# Substitutions in a nanobody against an ADF-H domain protein

Target, an ADF-H domain-containing protein from Pentapetalae: MAVHDDCKLRFQDLKSKRSYRFILFKIEQQQVVVDKLGEPTESYDDFMASFPADECRYAVYDFDFTTEENCQKSKIYFVAWSPDTSRVRMKMVYASSKDRFKRELDGIQVELQATDPSEMSLDIVKTRAL

Starting nanobody: EVQLVESGGGLVQPGGSLRLSCAASGFTSSWKSMSWVRQAPGKGLEWVATIEFRTDTTDYVDSVQGRFTISRDNAKKSLYLQMNSLRAEDTAVYYCARLKFGMTPSPFIVEKRGQGTLVTVSS

Predicted starting complex, target first:
């Protein structure tokens, strides 16, 4: 499994420059590529709506939150999207490629795996930030 | 209780064919799919093929695509794996199984399997 150079470049832009709220990635021809770049003004609902119902994806999300001590913080989430309606072969490809791909992305703080939107709801994201 | 029994393994030369069978007893209608997995000597389990029961949709690992065919016979409660153009790399114990996909760190969990049938591809 190869990783297209754009994946690291866009991730660095998200992490260092906060240029994107989120990035979706897909596997094409045994290579991970950028699928969609989320603008900083897009909401969490926009992020969730970007996932196809019957195809796998990886994603990163730059999540801003306030701690119990009223401090503003952010964490970078990695989401592995593997819906039940996706092809078994693709589920296997994404599952087996995940750790290699994450190794290319320095600074992931939280990982979520979701088979439907309820498993990556904003409430779950908030709970995992604390 | 569901019982799974694999058969049809053996010794075969490269380029040869084998047909594996899996007899199921106590099969429930709640099972939506069945799979073949294999384990080469000293290696972990590898997913080989899955058939989805409602649509008969089939999926295969890339290394066997075009060479192996998974099928089933509902009346006989049987699952099959037709293996053609066999290679030394296909040598393994083959299991029919019910899997749950998407688990980390493993891409699947074996929820049920039989005792397996040995396939040896060797000159």
């Amino acid at each position: 499994m190869a990783v297209h150079d754009d994946c690291k470049l866009r991730f660095q832009d998200l992490k260092s420059k906060r240029s994107y709220r989120f990035i979706l990635f897909k596997i094409e021809q045994q290579q991970v590529v950028v699928d969609k770049l989320g603008e900083p003004t897009e909401s969490y609902d926009d992020f969730m709506a970007s996932f196809p119902a019957d195809e796998c994806r990886y994603a990163v999300y730059d999540f801003d939150f306030t701690t119990e001590e009223n401090c503003q913080k952010s964490k970078i989430y990695f989401v592995a999207w593997s819906p039940d309606t996706s092809r078994v072969r693709m589920k296997m490809v994404y599952a087996s490629s995940k750790d290699r791909f994450k190794r290319e992305l320095d600074g992931i703080q939280v990982e979520l795996q979701a088979t439907d939107p309820s498993e990556m709801s904003l409430d779950i994201v908030k709970t995992r930030a604390l | 209780e569901v019982q799974l029994v694999e058969s049809g393994g053996g010794l075969v030369q490269p380029g040869g064919s084998l047909r594996l069978s899996c007899a199921a007893s106590g099969f429930t209608s709640s099972w939506k799919s069945m799979s073949w997995v294999r384990q080469a000597p000293g290696k972990g389990l590898e997913w080989v093929a899955t058939i989805e029961f409602r649509t008969d949709t089939t999926d295969y690992v890339d290394s066997v695509q075009g060479r192996f065919t998974i099928s089933r016979d509902n009346a006989k409660k049987s699952l099959y794996l037709q293996m053609n153009s066999l290679r030394a790399e296909d040598t393994a114990v083959y299991y029919c199984a019910r899997l749950k996909f998407g688990m980390t760190p493993s891409p699947f969990i074996v929820e049920k399997r039989g005792q397996g049938t040995l396939v040896t591809v060797s000159s």

The site on the target ran from Arg87, in a loop, across the helical residues Val88, Arg89, Met92 and Lys98 to Gln113 on a strand. Residues are numbered sequentially along each chain, without an antibody numbering scheme. All structures and outcomes described here were computed, and none was measured.

In the binder's CDR2, Thr50 lay against target Val88, Thr58 met Arg87, and Asp59 contacted Arg87, Val88 and Arg89. From the framework, Trp47 covered target Val88, Arg89 and Met92, while Asp62 formed a salt bridge with Arg89. In CDR3, Phe101, Pro107 and Phe108 gathered around target Met92, and Thr104 reached Lys98 and Gln113. Each variant was made from the best design so far, called the parent, and compared with it.

## Variant 1: T58Q and D59W

Our model suggested that T58Q with D59W severely hindered recognition of the target. In the parent's CDR2, Thr58 made a backbone hydrogen bond to target Arg87, while Asp59 formed a salt bridge with that arginine and a hydrogen bond to the backbone of target Val88. Tryptophan cannot supply a carboxylate's interactions, a plausible cause, although the variant could not be placed reliably on the target.

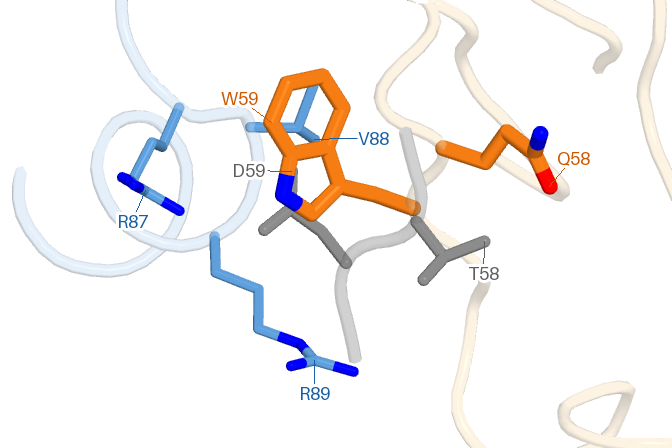
D59W and T58Q beside target Arg87, Val88 and Arg89, with old side chains in gray, new ones in orange and target residues in blue. These views use one predicted model apiece and draw its polar contacts as dashes; the text counts only contacts that most of the models share.

## Variant 2: T58D, D59I and P107M

T58D, D59I and P107M together were predicted to impair binding greatly. Isoleucine removed the charge facing target Arg87, and methionine replaced the CDR3 proline that had rested on target Met92. No dependable complex emerged. In this combination, an aspartate at binder position 58 evidently did not make up for the one lost next door.

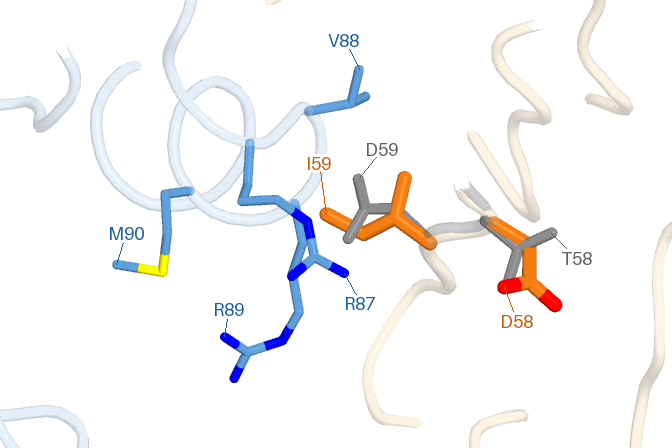
D59I and T58D, overlaid on the parent's pose, near target Arg87, Val88, Arg89 and Met90.

## Variant 3: T57I and D59W

With the parent as the baseline, T57I with D59W sharply lowered predicted affinity. Binder Thr57 had only grazed target Arg87, whereas Asp59 had been paired with it. The new binding geometry was uncertain, but suspicion fell on the bulky tryptophan shared with variant 1.

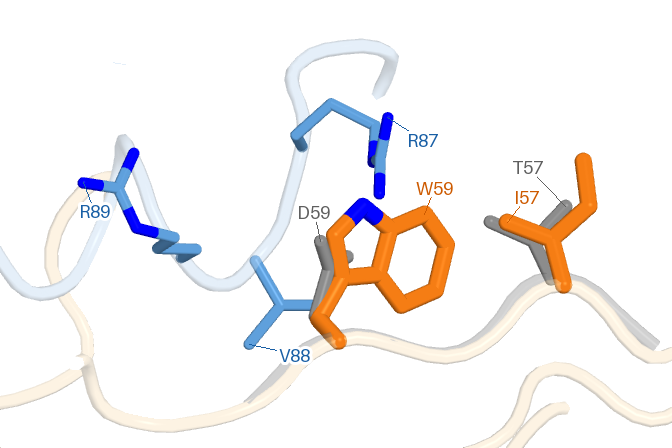
D59W and T57I, overlaid on the parent's pose, beside target Arg87, Val88 and Arg89.

## Variant 4: D59I, G102A and T104I

The model indicated that D59I, G102A and T104I strongly hindered recognition. The isoleucines removed polar groups at both ends of the site: the binder's Asp59 carboxylate at target Arg87, and the hydroxyl of Thr104, which had hydrogen-bonded to target Gln113. Binder Gly102 had merely brushed that glutamine. No trustworthy structure was obtained, and the effects could not be separated.

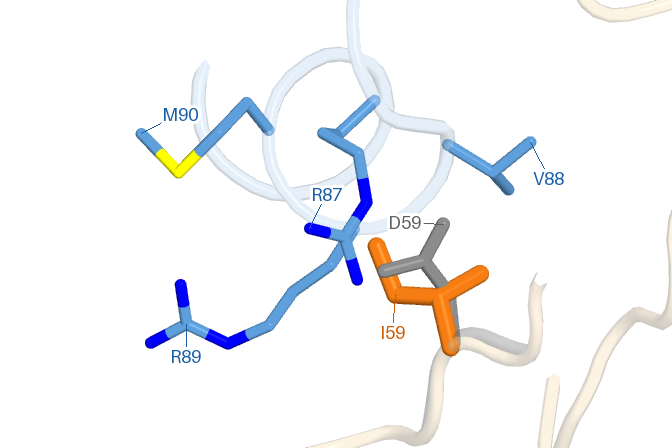
D59I, superimposed on the parent's pose, near target Arg87, Val88, Arg89 and Met90.

## Variant 5: P107G

P107G was predicted to improve binding. The CDR3 proline had packed against target Met92, whereas glycine only skimmed Met92 and Ala95. Elsewhere in the loop, however, binder Met103 gained contact with target Gln113. Proline restricts the backbone and glycine frees it, so the loop may have settled into a better fit. This variant became the parent.

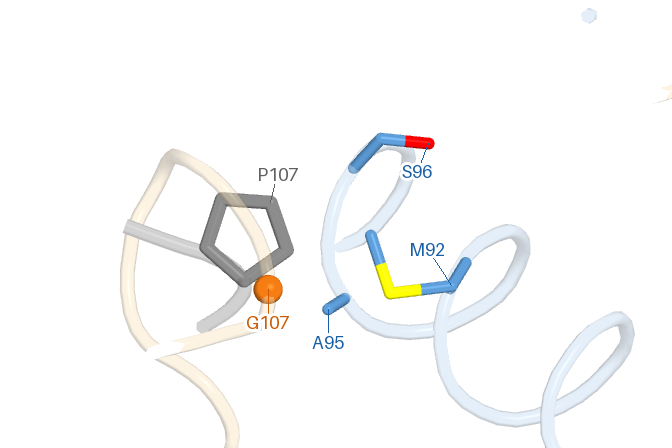
P107G beside target Met92, Ala95 and Ser96.

## Variant 6: D59N, T104S and S106M

Relative to the new parent, D59N, T104S and S106M greatly lowered computed affinity. Binder Thr104 and Ser106 had been in only light contact with target Ala95 and Met92, respectively. Asparagine keeps roughly the shape of aspartate without its charge, so loss of the salt bridge to target Arg87 was the likeliest cause, though the modelled complex was too uncertain to confirm it.

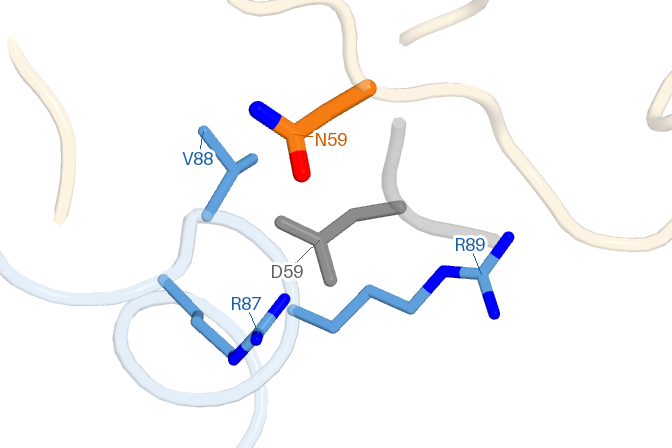
D59N beside target Arg87, Val88 and Arg89.

## Variant 7: S29D and G107P

Our model suggested that S29D with G107P hindered recognition. Position 29, in CDR1, had no lasting contact with the target before or after. The restored proline lay against target Met92 and Ala95, and binder Thr104 regained its hydrogen bond to target Gln113. Added contacts thus did not guarantee a better design, and the result agreed with a preference for glycine at position 107.

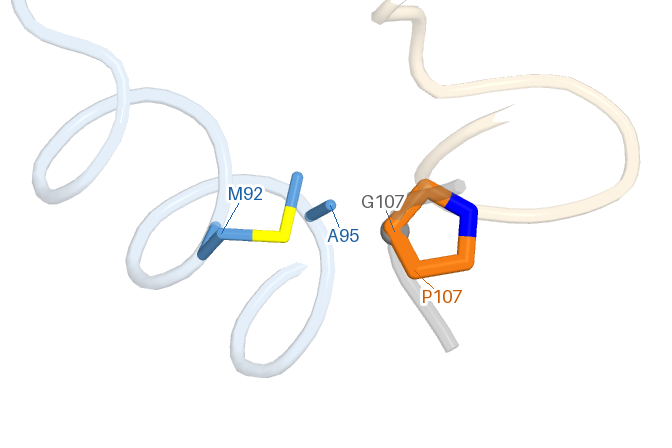
G107P beside target Met92 and Ala95.

## Variant 8: D59A and F101I

D59A with F101I was expected to impair binding severely, and it yielded no reliable arrangement of the two proteins. Alanine removed the binder's carboxylate at target Arg87, while isoleucine replaced the CDR3 aromatic ring that had covered target Val88 and Met92. Either loss, or both, could have been responsible.

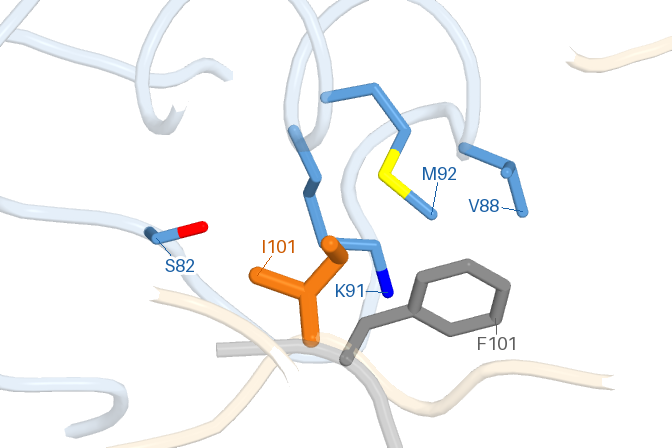
F101I among target Ser82, Val88, Lys91 and Met92.

## Variant 9: T58L, P105S and S106W

T58L, P105S and S106W kept predicted affinity near that of the parent. Binder Leu58 retained the backbone hydrogen bond to target Arg87, as might be expected of a main-chain interaction. In CDR3, Ser105 lost proline's faint contact with target Ser96, and Trp106, despite its size, only brushed target Met92, as serine had. The parent was retained.

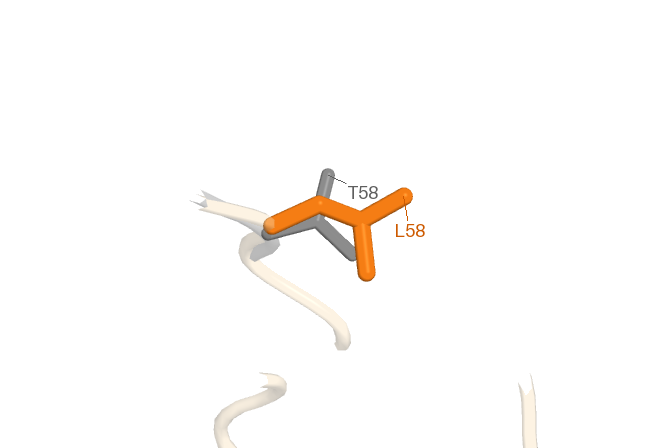
T58L, with no target residue near enough to be drawn.

## Variant 10: T57I and M103H

The model suggested that T57I with M103H had little effect on recognition. Binder Ile57 rested on target Arg87, as threonine did in this parent. In CDR3, Met103 had nestled among target Ala80, Tyr94, Ala95, Lys98 and Gln113; histidine instead made a backbone hydrogen bond to Gln113 and lay against Thr115. The new interactions may have offset the lost packing. Neither substitution was kept.

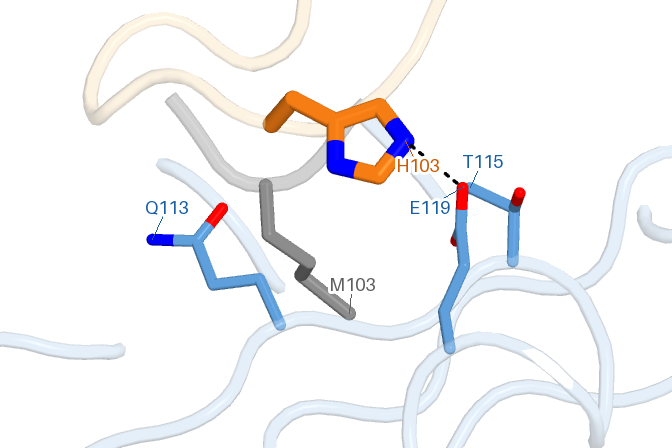
M103H near target Gln113, Thr115 and Glu119, with the parent overlaid on the variant's pose.

## Variant 11: F101E, T104F and G107M

F101E, T104F and G107M, all in CDR3, were predicted to impair binding greatly. Glutamate put a charge where phenylalanine had met the nonpolar target residues Val88 and Met92, and burying an unpaired charge is costly. The other substitutions added bulk at positions that had lightly touched target Ala95. These explanations remained tentative because no credible complex was found.

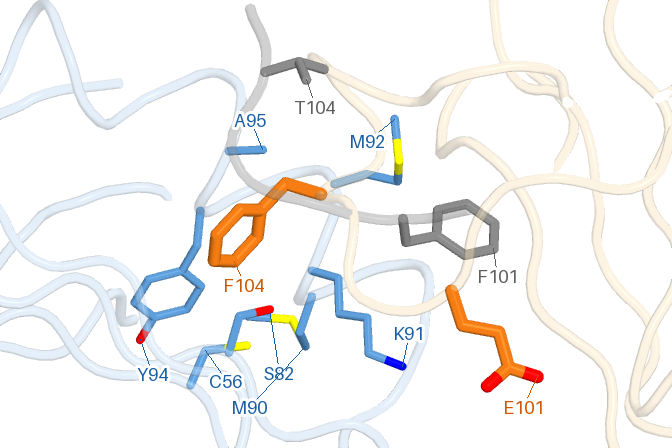
F101E and T104F, overlaid on the parent's pose, near target residues including Lys91, Met92, Tyr94 and Ala95.

## Variant 12: T104S

Against the parent, T104S left computed affinity about unchanged. Threonine and serine at this CDR3 position both made only glancing contact with target Ala95, so the methyl group appeared dispensable. This also made T104S an unlikely cause of the decline in variant 6. It was not carried forward.

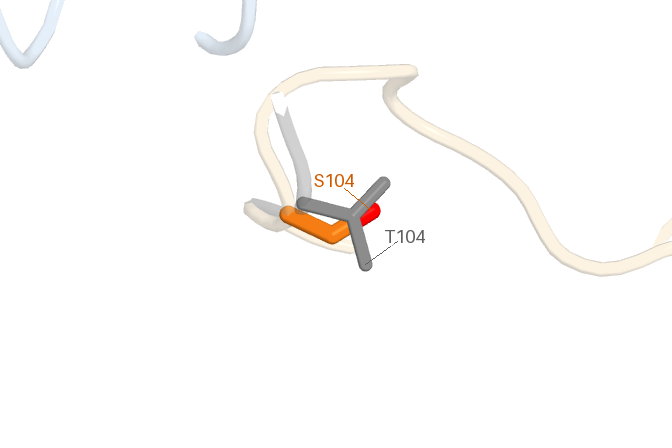
T104S, with no target residue close enough to appear.

## Variant 13: T58I and S106R

Our model suggested that T58I with S106R enhanced recognition. Binder Ile58 preserved the backbone hydrogen bond to target Arg87, and Arg106 grazed target Met92 just as serine had. The contacts therefore did not explain the gain, and neither substitution could be credited alone. Both passed into the new parent.

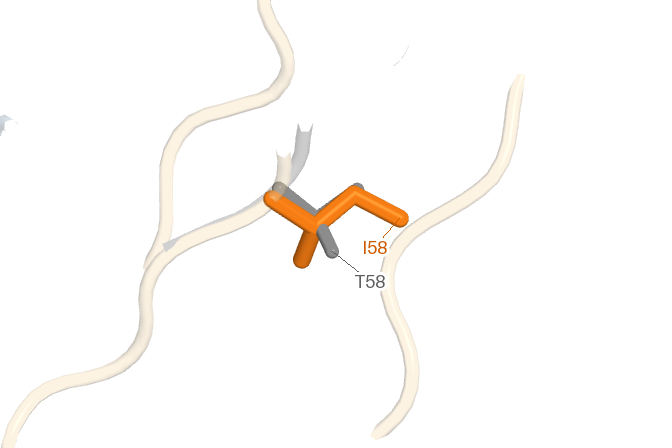
T58I, with no target residue within drawing range.

## Variant 14: D59S

D59S was predicted to impair binding. Serine still packed against target Val88 but lost the hydrogen bond to its backbone and the salt bridge with target Arg87. The effects spread: binder Trp47 lost contact with target Arg89, and binder Ile58 lost its hydrogen bond to Arg87. New packing of binder Glu52 against target Val88, and of binder Met103 against target Ser82, did not compensate. This isolated substitution suggested that Asp59 also held its neighbors in place.

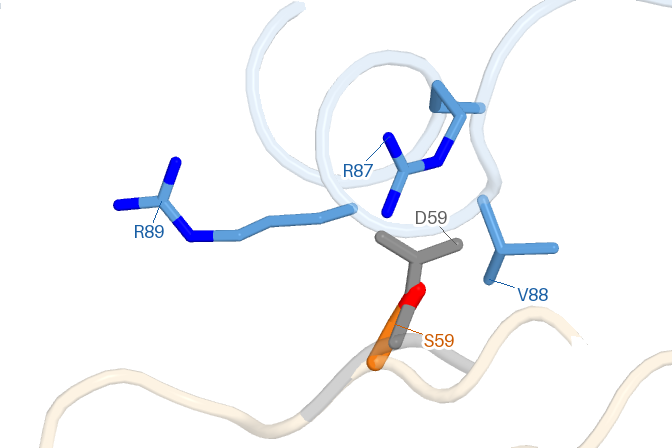
D59S beside target Arg87, Val88 and Arg89.

## Variant 15: D59R

With the parent as the baseline, D59R drastically lowered predicted affinity and left the binding mode unresolved. A long, positive side chain replaced the binder aspartate that had sat against target Arg87 and Arg89. Charge repulsion and crowding could explain why arginine fared worse than the small, neutral serine.

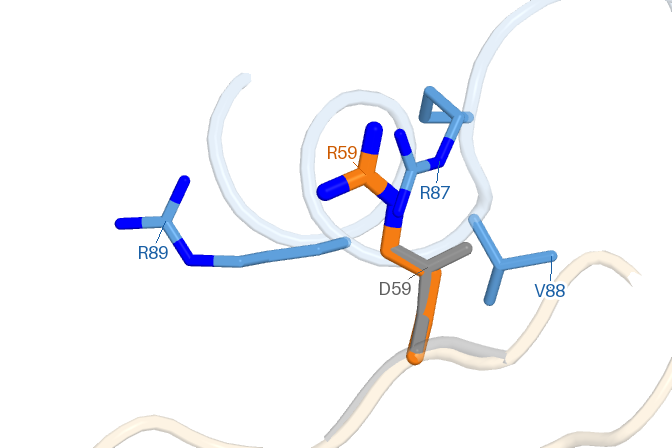
D59R, superimposed on the parent's pose, beside target Arg87, Val88 and Arg89.

## Variant 16: G107M

The model indicated that G107M strongly hindered recognition. The methionine packed against target Met92, Ala95 and Ser96, where glycine had made scant contact. Binder Thr104 gained hydrogen bonding to target Gln113, but binder Met103 lost its packing there. As with proline, a side chain at position 107 seemed to shift CDR3 into a less favorable arrangement.

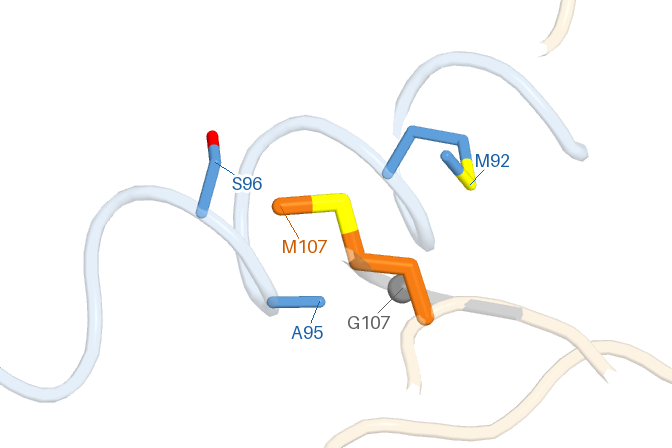
G107M beside target Met92, Ala95 and Ser96.

## Variant 17: T28I, G102T and E111L

T28I, G102T and E111L together were predicted to improve binding. Neither position 28 in CDR1 nor position 111 in CDR3 contacted the target consistently, before or after, and binder Thr102 only skimmed target Ala95, as glycine had. An effect on loop conformation was possible, but the contacts offered no explanation. All three substitutions were kept.

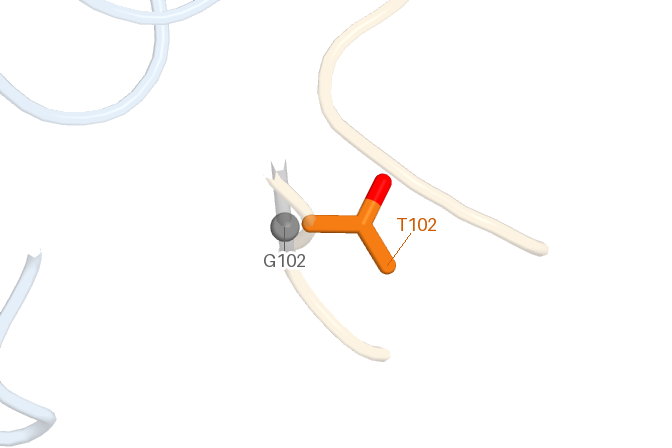
G102T, with no target residue near enough to be shown.

## The final design

Variant 17 was the best design overall, with predicted binding far better than that of the starting nanobody. It carried T28I, T58I, G102T, S106R, P107G and E111L, and its interface was modelled with confidence.

Final nanobody: EVQLVESGGGLVQPGGSLRLSCAASGFISSWKSMSWVRQAPGKGLEWVATIEFRTDTIDYVDSVQGRFTISRDNAKKSLYLQMNSLRAEDTAVYYCARLKFTMTPRGFIVLKRGQGTLVTVSS

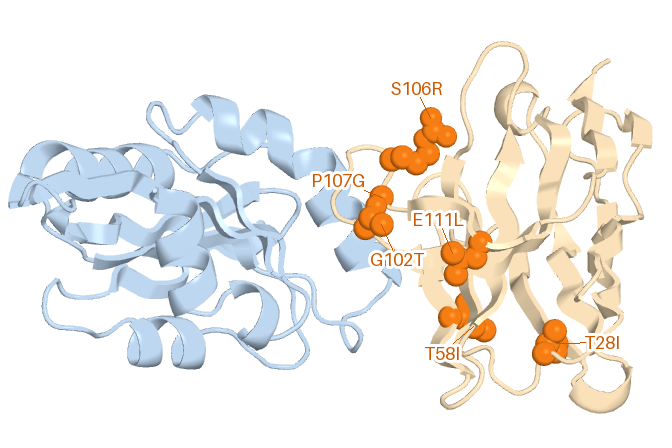
The whole final complex, with the target in pale blue, the binder in pale orange and side chains that differ from the start as orange spheres.

## What this target wants from a binder

At target Arg87 and Arg89, the predictions favored acidic partners. Binder Asp59 was the best supported: every variant that replaced it fared worse, whether the new residue was small, neutral, hydrophobic or positive, although only serine and arginine were tested alone. Binder Asp62 paired with Arg89 but was never varied. Position 58 kept its backbone hydrogen bond as threonine, leucine or isoleucine.

Around target Val88 and Met92, the favored designs offered a largely aromatic surface of Trp47, Phe101 and Phe108, assisted by Thr50. Of these, only Phe101 was substituted, always alongside other changes and with poor results. Binder Met103 covered the patch around target Tyr94 and Gln113, though a variant with histidine there did about as well.

Within CDR3, the predictions favored glycine at position 107 and tolerated varied side chains at the lightly engaged position 106. They argued against removing or reversing the charge at binder position 59, and against proline or methionine at position 107, even though both made more contact with the target than glycine did.